# Binder changes against a DUF1203 domain-containing protein

The target is a DUF1203 domain-containing protein from Pseudomonadota.

Target sequence: MSFRITGLNPTSFRHLYGMSDADLSALNVRRYTADRLPGFPDRVELRDAEPGESVLLLNYTHQPEQTPYRSSHAIFVREGAEVQYDEIDTIPDSLGVRLMALRAFDARHDMIATEIVDGTQLKSLIGQFFDIPEAAYLHAHYARRGCYAARIDRTQEG

Starting binder sequence: DEEKEKFIEKVLEKAKKKLSEKEFKEFKEEFLAFMEHVDFDMIYKGLGNKTIVVDDGKLKVEKN

Co-folded model of the target and the binder:
């Protein structure tokens, strides 16, 4: 079984890069300068911002479907992120170093399984969840604050 | 939903008047991707009497 983890598409955020603080505030987006590592996990490239890098904090609807599981959360996007993370059978470092919540959704977008694991065990849990025939895709969340981290899919090549 | 669709339509109409065909296509793609996943009520109420336009490939907030 092979899996694919993808970051968010930078198209959704590119126009925010370089906006003034006043214009960002009018859109309820906040700019921060990362001051520690780890601490500011970007969702496009799925890596922590380095100290000194600029990140944007915004509310993002990671489950937009019309179910009871419709949800959004504050996320960081590194200002200037352009390379969408997209890797097969690989756990990005930003997930691997953290306590993670993994959520499985079926084709109706209902949540059918969830567990919390150390990021070092995430690969094993992904395999277990995709052994559930009805699991259509997974979401990873950083467990401490509950914020959305990444989408995980089965690959047909696996 | 109706308010969101009307807001998007107004922003796109303004952008179409100000941009070349190529610039407008890029703006529309990025703006729709942004609006799909962000909280419309937070944006709409945060703007007050202002609106969103494009300037030098970026969104800018301007008075209506």
């Amino acid at each position: 079984m092979s899996f694919r983890i993808t970051g968010l598409n930078p198209t959704s955020f590119r126009h925010l890069y370089g906006m003034s603080d006043a214009d960002l505030s009018a859109l309820n987006v906040r700019r921060y300068t990362a001051d520690r590592l780890p601490g500011f996990p970007d969702r496009v490239e799925l890596r922590d911002a380095e100290p000194g890098e600029s990140v944007l904090l915004l509310n993002y609807t990671h489950q937009p479907e019309q179910t009871p599981y419709r949800s959004s959360h504050a996320i960081f996007v590194r200002e200037g992120a352009e390379v969408q993370y997209d890797e097969i059978d690989t756990i990005p470092d930003s997930l691997g170093v953290r306590l993670m919540a993994l959520r499985a959704f079926d084709a109706r977008h209902d949540m059918i399984a969830t567990e919390i694991v150390d990021g070092t065990q995430l690969k094993s849990l992904i395999g277990q969840f995709f052994d559930i025939p009805e699991a259509a895709y997974l979401h990873a969340h950083y467990a401490r604050r509950g914020c959305y981290a990444a989408r995980i899919d089965r690959t047909q090549e696996g | 939903d109706e308010e969101k669709e009307k807001f998007i339509e107004k922003v796109l109409e303004k952008a179409k008047k100000k941009l070349s065909e190529k610039e407008f296509k890029e703006f529309k793609e990025e703006f729709l991707a942004f609006m799909e996943h962000v909280d419309f009520d937070m944006i709409y109420k945060g703007l007050g009497n202002k609106t969103i336009v494009v300037d030098d490939g970026k969104l800018k907030v301007e008075k209506n």

Everything below, structures and outcomes alike, was predicted by computer; no assay has tested any of it.

## Histidine 37 to valine

If the change of histidine 37 to valine had to be summed up in a word, the prediction would be "better", and it became the current lead. Residue 37 is on the binder's second helix. Histidine lay against target Tyr60, and its backbone made two hydrogen bonds with target Thr61. Valine kept the Tyr60 contact but only one of those bonds, and binder Met42 lost its contact with target Asn28. The contact list therefore doesn't account for the gain; a nonpolar side chain may simply suit the aromatic ring of Tyr60 better.

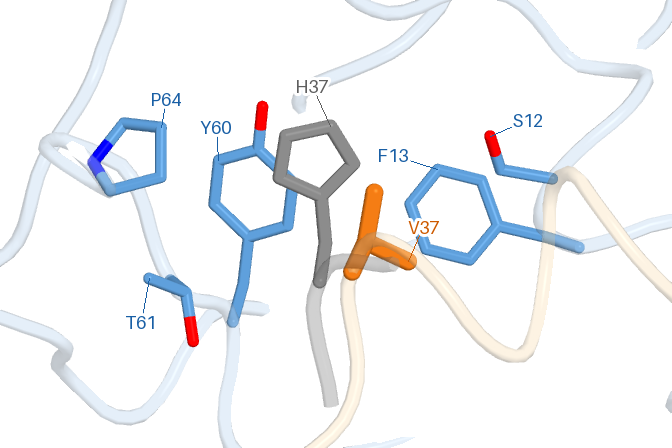
Binder residue 37 as histidine (gray) and valine (orange), with target residues Ser12, Phe13, Tyr60, Thr61 and Pro64 in blue. The close-ups each come from a single predicted structure, whose polar contacts are dashed; only those that persist from model to model count as bonds in the text.

## Leucine 59 to phenylalanine and valine 61 to phenylalanine

Changing leucine 59 and valine 61 to phenylalanine was a predicted loss for binding, so the current lead stayed. Both residues are on the binder's second strand. In the lead, Leu59 rested against target His15 and Met19, while Val61 touched target Asp23 and Ala26 and made a backbone hydrogen bond to Asp23. The candidate's placement on the target was too uncertain to read new contacts. Two large rings may have been too bulky for this strand, though the pair doesn't show which one mattered.

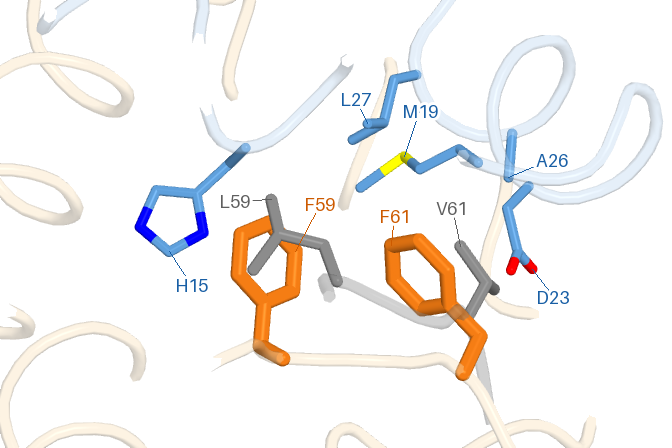
Phenylalanine in place of binder valine 61 and leucine 59, near target residues His15, Met19, Asp23, Ala26 and Leu27.

## Phenylalanine 31 to methionine and phenylalanine 34 to isoleucine

Log entry: phenylalanine 31 to methionine with phenylalanine 34 to isoleucine; outcome: binder predicted to be much looser than the current lead, which was kept. On the second helix, Phe34 sat against target Leu16, and Phe31 made only a marginal contact with target His15. No reliable arrangement was predicted for the candidate. Both changes removed an aromatic ring, which may have weakened this face of the helix, but their separate effects are unknown.

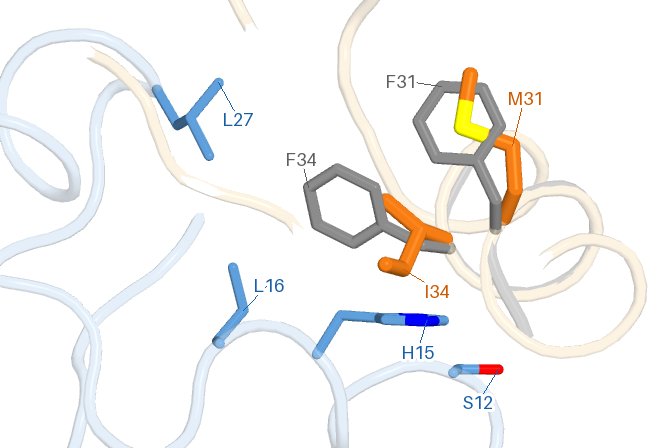
Isoleucine 34 and methionine 31, laid onto the earlier design's pose, near target residues Ser12, His15, Leu16 and Leu27.

## Lysine 58 to arginine

The predicted effect of lysine 58 to arginine on target engagement was comparable to the current lead, so the change was not carried forward. Residue 58 is on the second strand, where lysine only grazed target Gly18. The arginine side chain gained a hydrogen bond to the backbone of Gly18. Both side chains are positively charged, and the extra bond was apparently worth little at this spot.

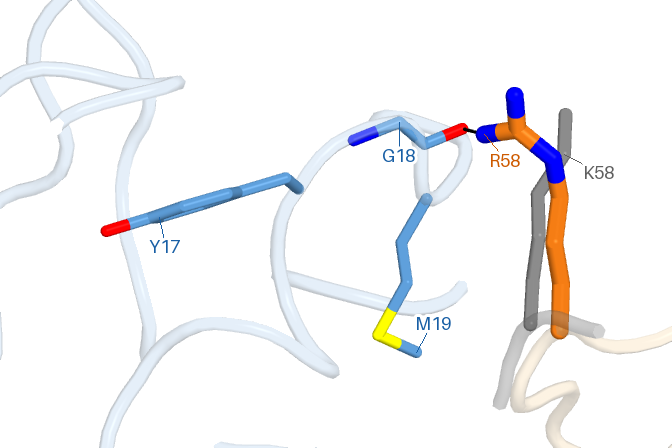
Binder lysine 58 changed to arginine, near target residues Tyr17, Gly18 and Met19.

## Glutamate 30 to alanine and leucine 59 to glutamine

With glutamate 30 changed to alanine and leucine 59 to glutamine, predicted engagement of the target waned sharply, and the current lead stayed. Glu30, on the second helix, lay against target Thr11 and formed a salt bridge with target Arg14. Leu59 contacted target His15 and Met19. The candidate had no dependable predicted pose. Alanine can't form a salt bridge, and glutamine puts a polar group where a nonpolar one had been; either could have contributed, and the pair doesn't separate them.

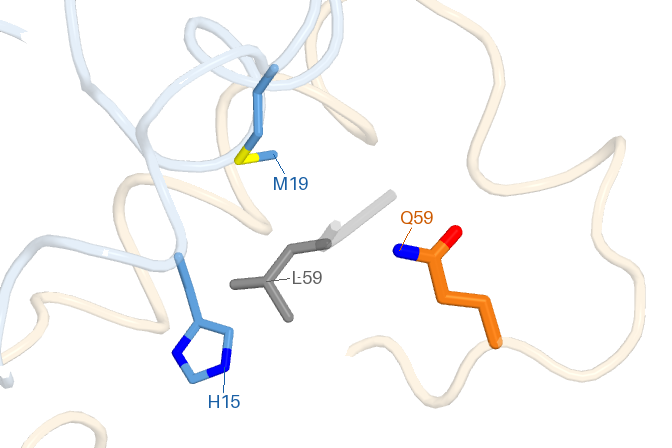
Glutamine in place of binder leucine 59, laid onto the earlier design's pose, near target residues His15 and Met19.

## Phenylalanine 34 to lysine and valine 61 to isoleucine

For phenylalanine 34 to lysine together with valine 61 to isoleucine, the one-word prediction was "worse", and neither change was kept. Phe34 had been in contact with target Leu16. Val61 had touched target Asp23 and Ala26, with a backbone hydrogen bond to Asp23. The predicted position of the candidate was not firm enough to say what replaced these contacts. A charged lysine is a poor match for nonpolar Leu16, which may explain part of the loss; the share due to isoleucine, a modest enlargement, is unresolved.

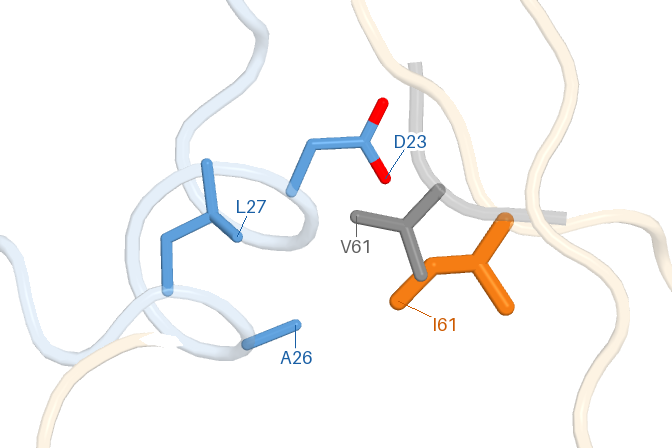
Isoleucine in place of binder valine 61, laid onto the earlier design's pose, near target residues Asp23, Ala26 and Leu27.

## Glutamate 30 to tyrosine and isoleucine 43 to tryptophan

Glutamate 30 to tyrosine with isoleucine 43 to tryptophan was a large predicted loss for binding, and the current lead was unchanged. Glu30 had held its salt bridge with target Arg14 and its contact with target Thr11. Ile43, on the third helix, had rested against target Leu27. The model gave no trustworthy view of the new side chains. Tyrosine lacks the negative charge that pairs with Arg14, a likely cost, but the much larger tryptophan could also have been to blame.

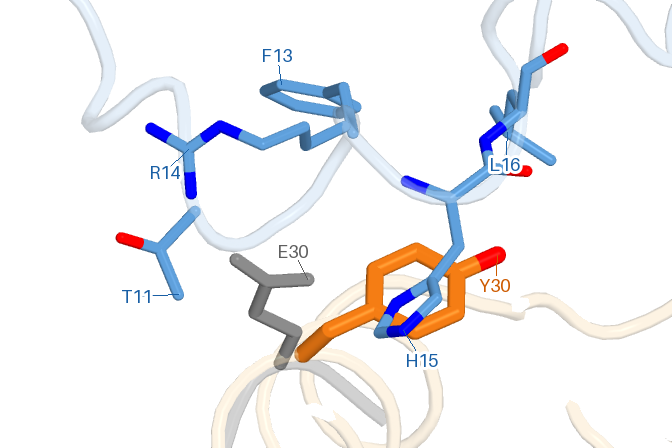
Tyrosine in place of binder glutamate 30, laid onto the earlier design's pose, near target residues Thr11, Phe13, Arg14, His15 and Leu16.

## Lysine 58 to glutamate and leucine 59 to valine

Log entry: lysine 58 to glutamate with leucine 59 to valine; outcome: binder predicted to be much looser than the current lead, so both changes were dropped. Lys58 had only a slight contact with target Gly18, while its neighbor Leu59 sat against target His15 and Met19. The candidate's pose could not be relied on. One change reversed a charge and the other trimmed a nonpolar side chain. The contacts don't say which did the damage.

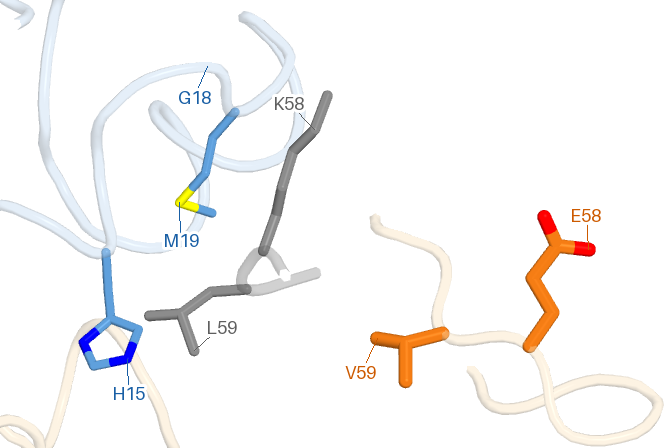
Valine 59 and glutamate 58, laid onto the earlier design's pose, near target residues His15, Gly18 and Met19.

## Phenylalanine 34 to tryptophan and isoleucine 52 to alanine

The predicted effect of phenylalanine 34 to tryptophan with isoleucine 52 to alanine was strongly reduced engagement relative to the current lead, which remained in place. Phe34 had contacted target Leu16. Ile52, on the binder's first strand, had covered target Leu27. No settled contacts could be read for either replacement. Alanine offers far less nonpolar surface than isoleucine, so weaker cover of Leu27 is a plausible cause, but the larger ring at 34 changed at the same time.

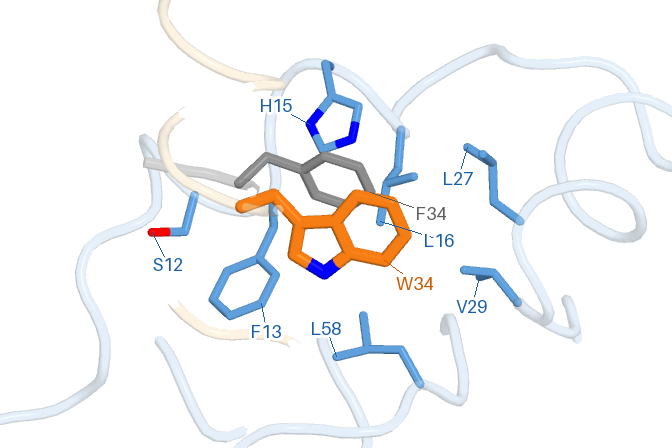
Binder phenylalanine 34 changed to tryptophan, near target residues Ser12, Phe13, His15, Leu16, Leu27, Val29 and Leu58.

## Isoleucine 52 to leucine and leucine 59 to valine

Predicted engagement of the target by the candidate with isoleucine 52 to leucine and leucine 59 to valine intensified, and both changes were carried into the current lead. Leu52 kept the contact with target Leu27, and Val59 kept those with target His15 and Met19. Binder Glu29 also came to rest against target Thr11. All the side chains exchanged were nonpolar, which may be why the contacts survived. The source of the gain isn't clear from them, and the two changes weren't separated.

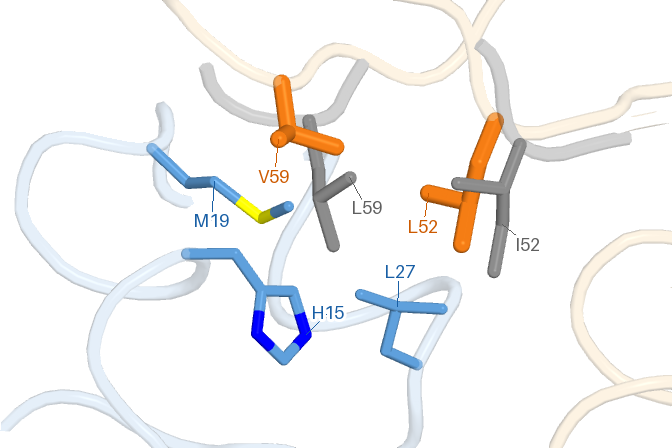
Binder leucine 59 changed to valine and isoleucine 52 to leucine, near target residues His15, Met19 and Leu27.

## Glutamate 29 to tryptophan

Glutamate 29 to tryptophan, summed up in a word or two, was predicted to be "much worse", and glutamate stayed in the current lead. Glu29 is on the second helix, against target Thr11. With tryptophan there, the pose became too unsure to interpret. Since this was the only change, the predicted loss can be assigned to it. The likeliest reason is that a large, uncharged ring suits the spot beside small, polar Thr11 less well than glutamate.

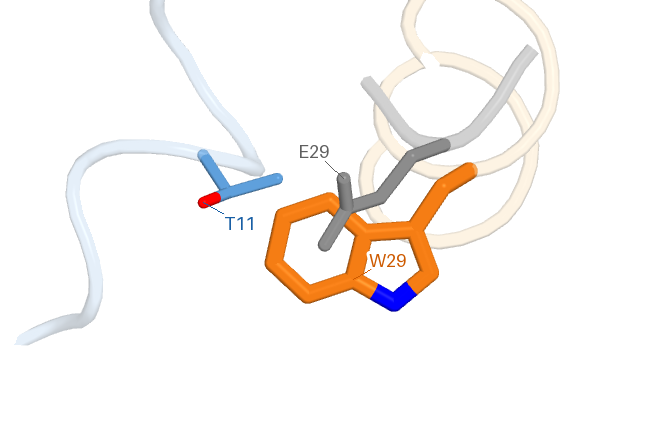
Binder glutamate 29 changed to tryptophan, near target residue Thr11.

## Phenylalanine 34 to isoleucine and leucine 47 to valine

Phenylalanine 34 to isoleucine with leucine 47 to valine was a large predicted loss for binding, and the current lead was retained. In that lead, Phe34 touched both target His15 and Leu16, and Leu47, on the third helix, touched target Leu27. The candidate's contacts could not be determined with any confidence. Both replacements were smaller and still nonpolar, so lost contact area is a reasonable suspicion, without showing which position was the more sensitive.

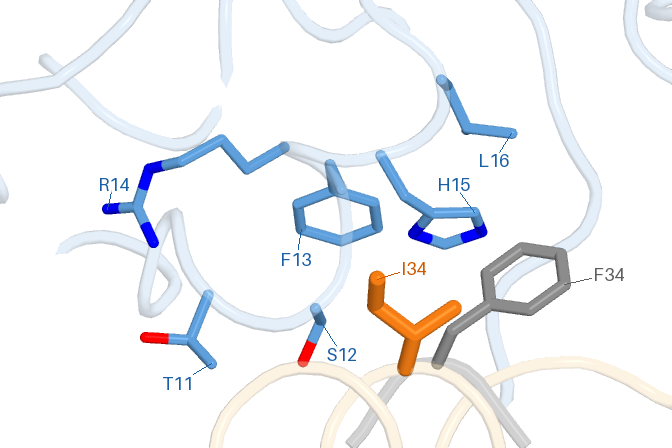
Isoleucine in place of binder phenylalanine 34, laid onto the earlier design's pose, near target residues Thr11, Ser12, Phe13, Arg14, His15 and Leu16.

## Methionine 42 to leucine and glycine 46 to serine

Log entry: methionine 42 to leucine with glycine 46 to serine; outcome: binder predicted to be tighter than the current lead, and both changes were adopted. Both residues are on the third helix. Met42 had only skimmed target Asn28, whereas Leu42 made a fuller contact with it. Gly46 had been just within reach of target Ala26; the serine side chain hydrogen-bonded to the backbone of target Ser25 and Ala26. Binder Leu47 also gained contact with Ala26. Serine's polar side chain, which glycine lacks, probably helped, though leucine 42 arrived with it.

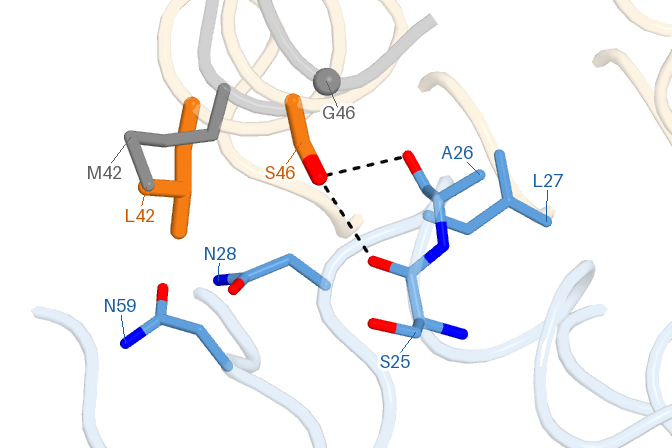
Binder glycine 46 changed to serine and methionine 42 to leucine, near target residues Ser25, Ala26, Leu27, Asn28 and Asn59.

## Phenylalanine 34 to leucine and valine 61 to leucine

The predicted effect of phenylalanine 34 to leucine with valine 61 to leucine was strongly reduced target engagement relative to the current lead, so neither was kept. Here the new contacts could be read. Leu34 held target Leu16 but lost His15. Leu61 kept its backbone hydrogen bond and contact with target Asp23 but lost Ala26 and Leu27. Backbone hydrogen bonds from binder Ala33 to target Ser12 and from Val37 to Thr61 also vanished. New contacts with His15 from binder Phe27 and Glu30 evidently did not make up for this. The losses spanned two regions, so neither change can be singled out.

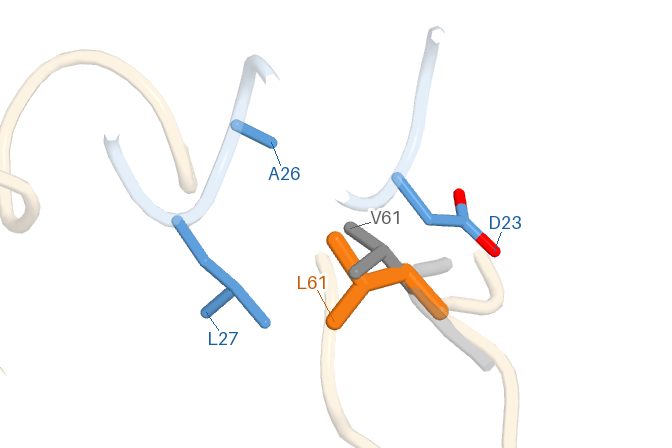
Binder valine 61 changed to leucine, near target residues Asp23, Ala26 and Leu27.

## Tyrosine 44 to lysine and valine 59 to leucine

Predicted engagement of the target by the candidate with tyrosine 44 to lysine and valine 59 to leucine persisted essentially unchanged, and the current lead was left as it was. Residue 44, on the third helix, had no lasting target contact with either side chain. Leucine 59 touched target His15 and Met19, just as valine had. Elsewhere, binder Val37 gained target Ser12, while Leu47 lost Ala26 and Leu27. These shifts may have offset one another.

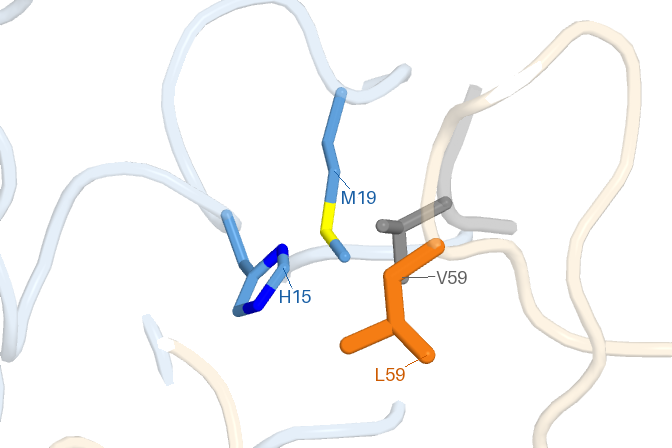
Binder valine 59 changed to leucine, near target residues His15 and Met19.

## Valine 53 to glycine and valine 59 to leucine

If valine 53 to glycine with valine 59 to leucine had to be summed up in a word, the prediction would be "better", and both changes entered the current lead. Residue 53, on the first strand, had no steady target contact before or after. Leucine 59 again kept target His15 and Met19. Around His15, binder Phe27 and Glu30 gained contacts and Phe31 gained a backbone hydrogen bond, while Phe34 let go. Any effect of glycine 53 would have to be indirect, and the contacts don't explain how it might arise.

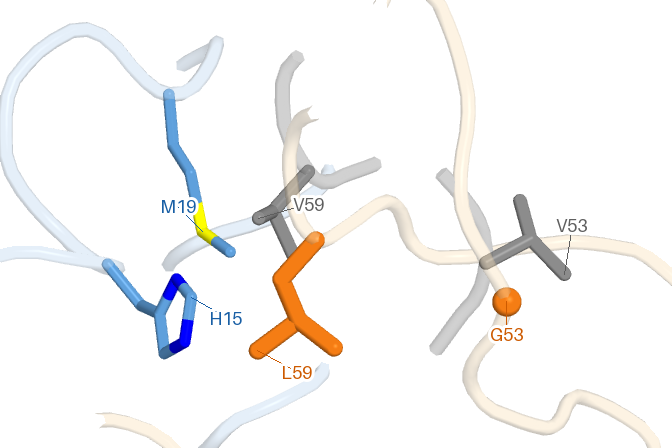
Binder valine 59 changed to leucine and valine 53 to glycine, near target residues His15 and Met19.

## The overall best design

That last lead is the overall best, and it was predicted to be far better than the start. It differs by valine 37, leucine 42, serine 46, leucine 52 and glycine 53; position 59 went to valine and came back to leucine.

Best binder sequence: DEEKEKFIEKVLEKAKKKLSEKEFKEFKEEFLAFMEVVDFDLIYKSLGNKTLGVDDGKLKVEKN

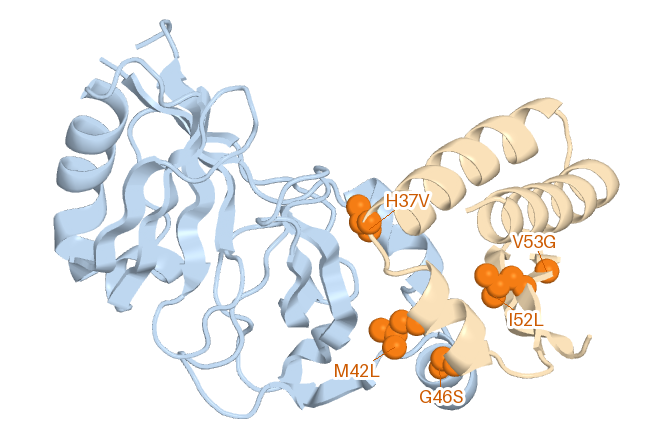
The whole complex, with the target in pale blue, the binder in pale orange, and the side chains that differ from the start as orange spheres.

## What this target wants from a binder

The predictions favor a mostly nonpolar interface with a few well-placed polar contacts. On the second helix, they favor glutamate at 30, which pairs with target Arg14; alanine and tyrosine there both appeared in much worse pairs. Glutamate also suits 29, where tryptophan alone was costly. Valine at 37 is the clearest single gain.

Phenylalanine is the safest choice at 34, near target Leu16. Isoleucine, leucine, lysine and tryptophan all came with losses, though never as the only change.

On the third helix, leucine 42 and serine 46 gained together, near target Asn28 and the backbone of Ser25 and Ala26. Isoleucine 43 and leucine 47 help cover target Leu27, and replacing either coincided with a large loss.

On the strands, leucine at 52 suits Leu27, while alanine there was part of a much worse pair. Position 59, facing His15 and Met19, accepts leucine or valine; phenylalanine and glutamine came with losses. Valine is favored at 61, beside Asp23 and Ala26, since phenylalanine, isoleucine and leucine all sat in losing pairs. At 58, arginine did no better than lysine, and glutamate is best avoided, with the caveat that it was tried only alongside another change.

In general, the predictions advise against oversized rings, lost charge at 30, and trimmed nonpolar side chains around Leu27.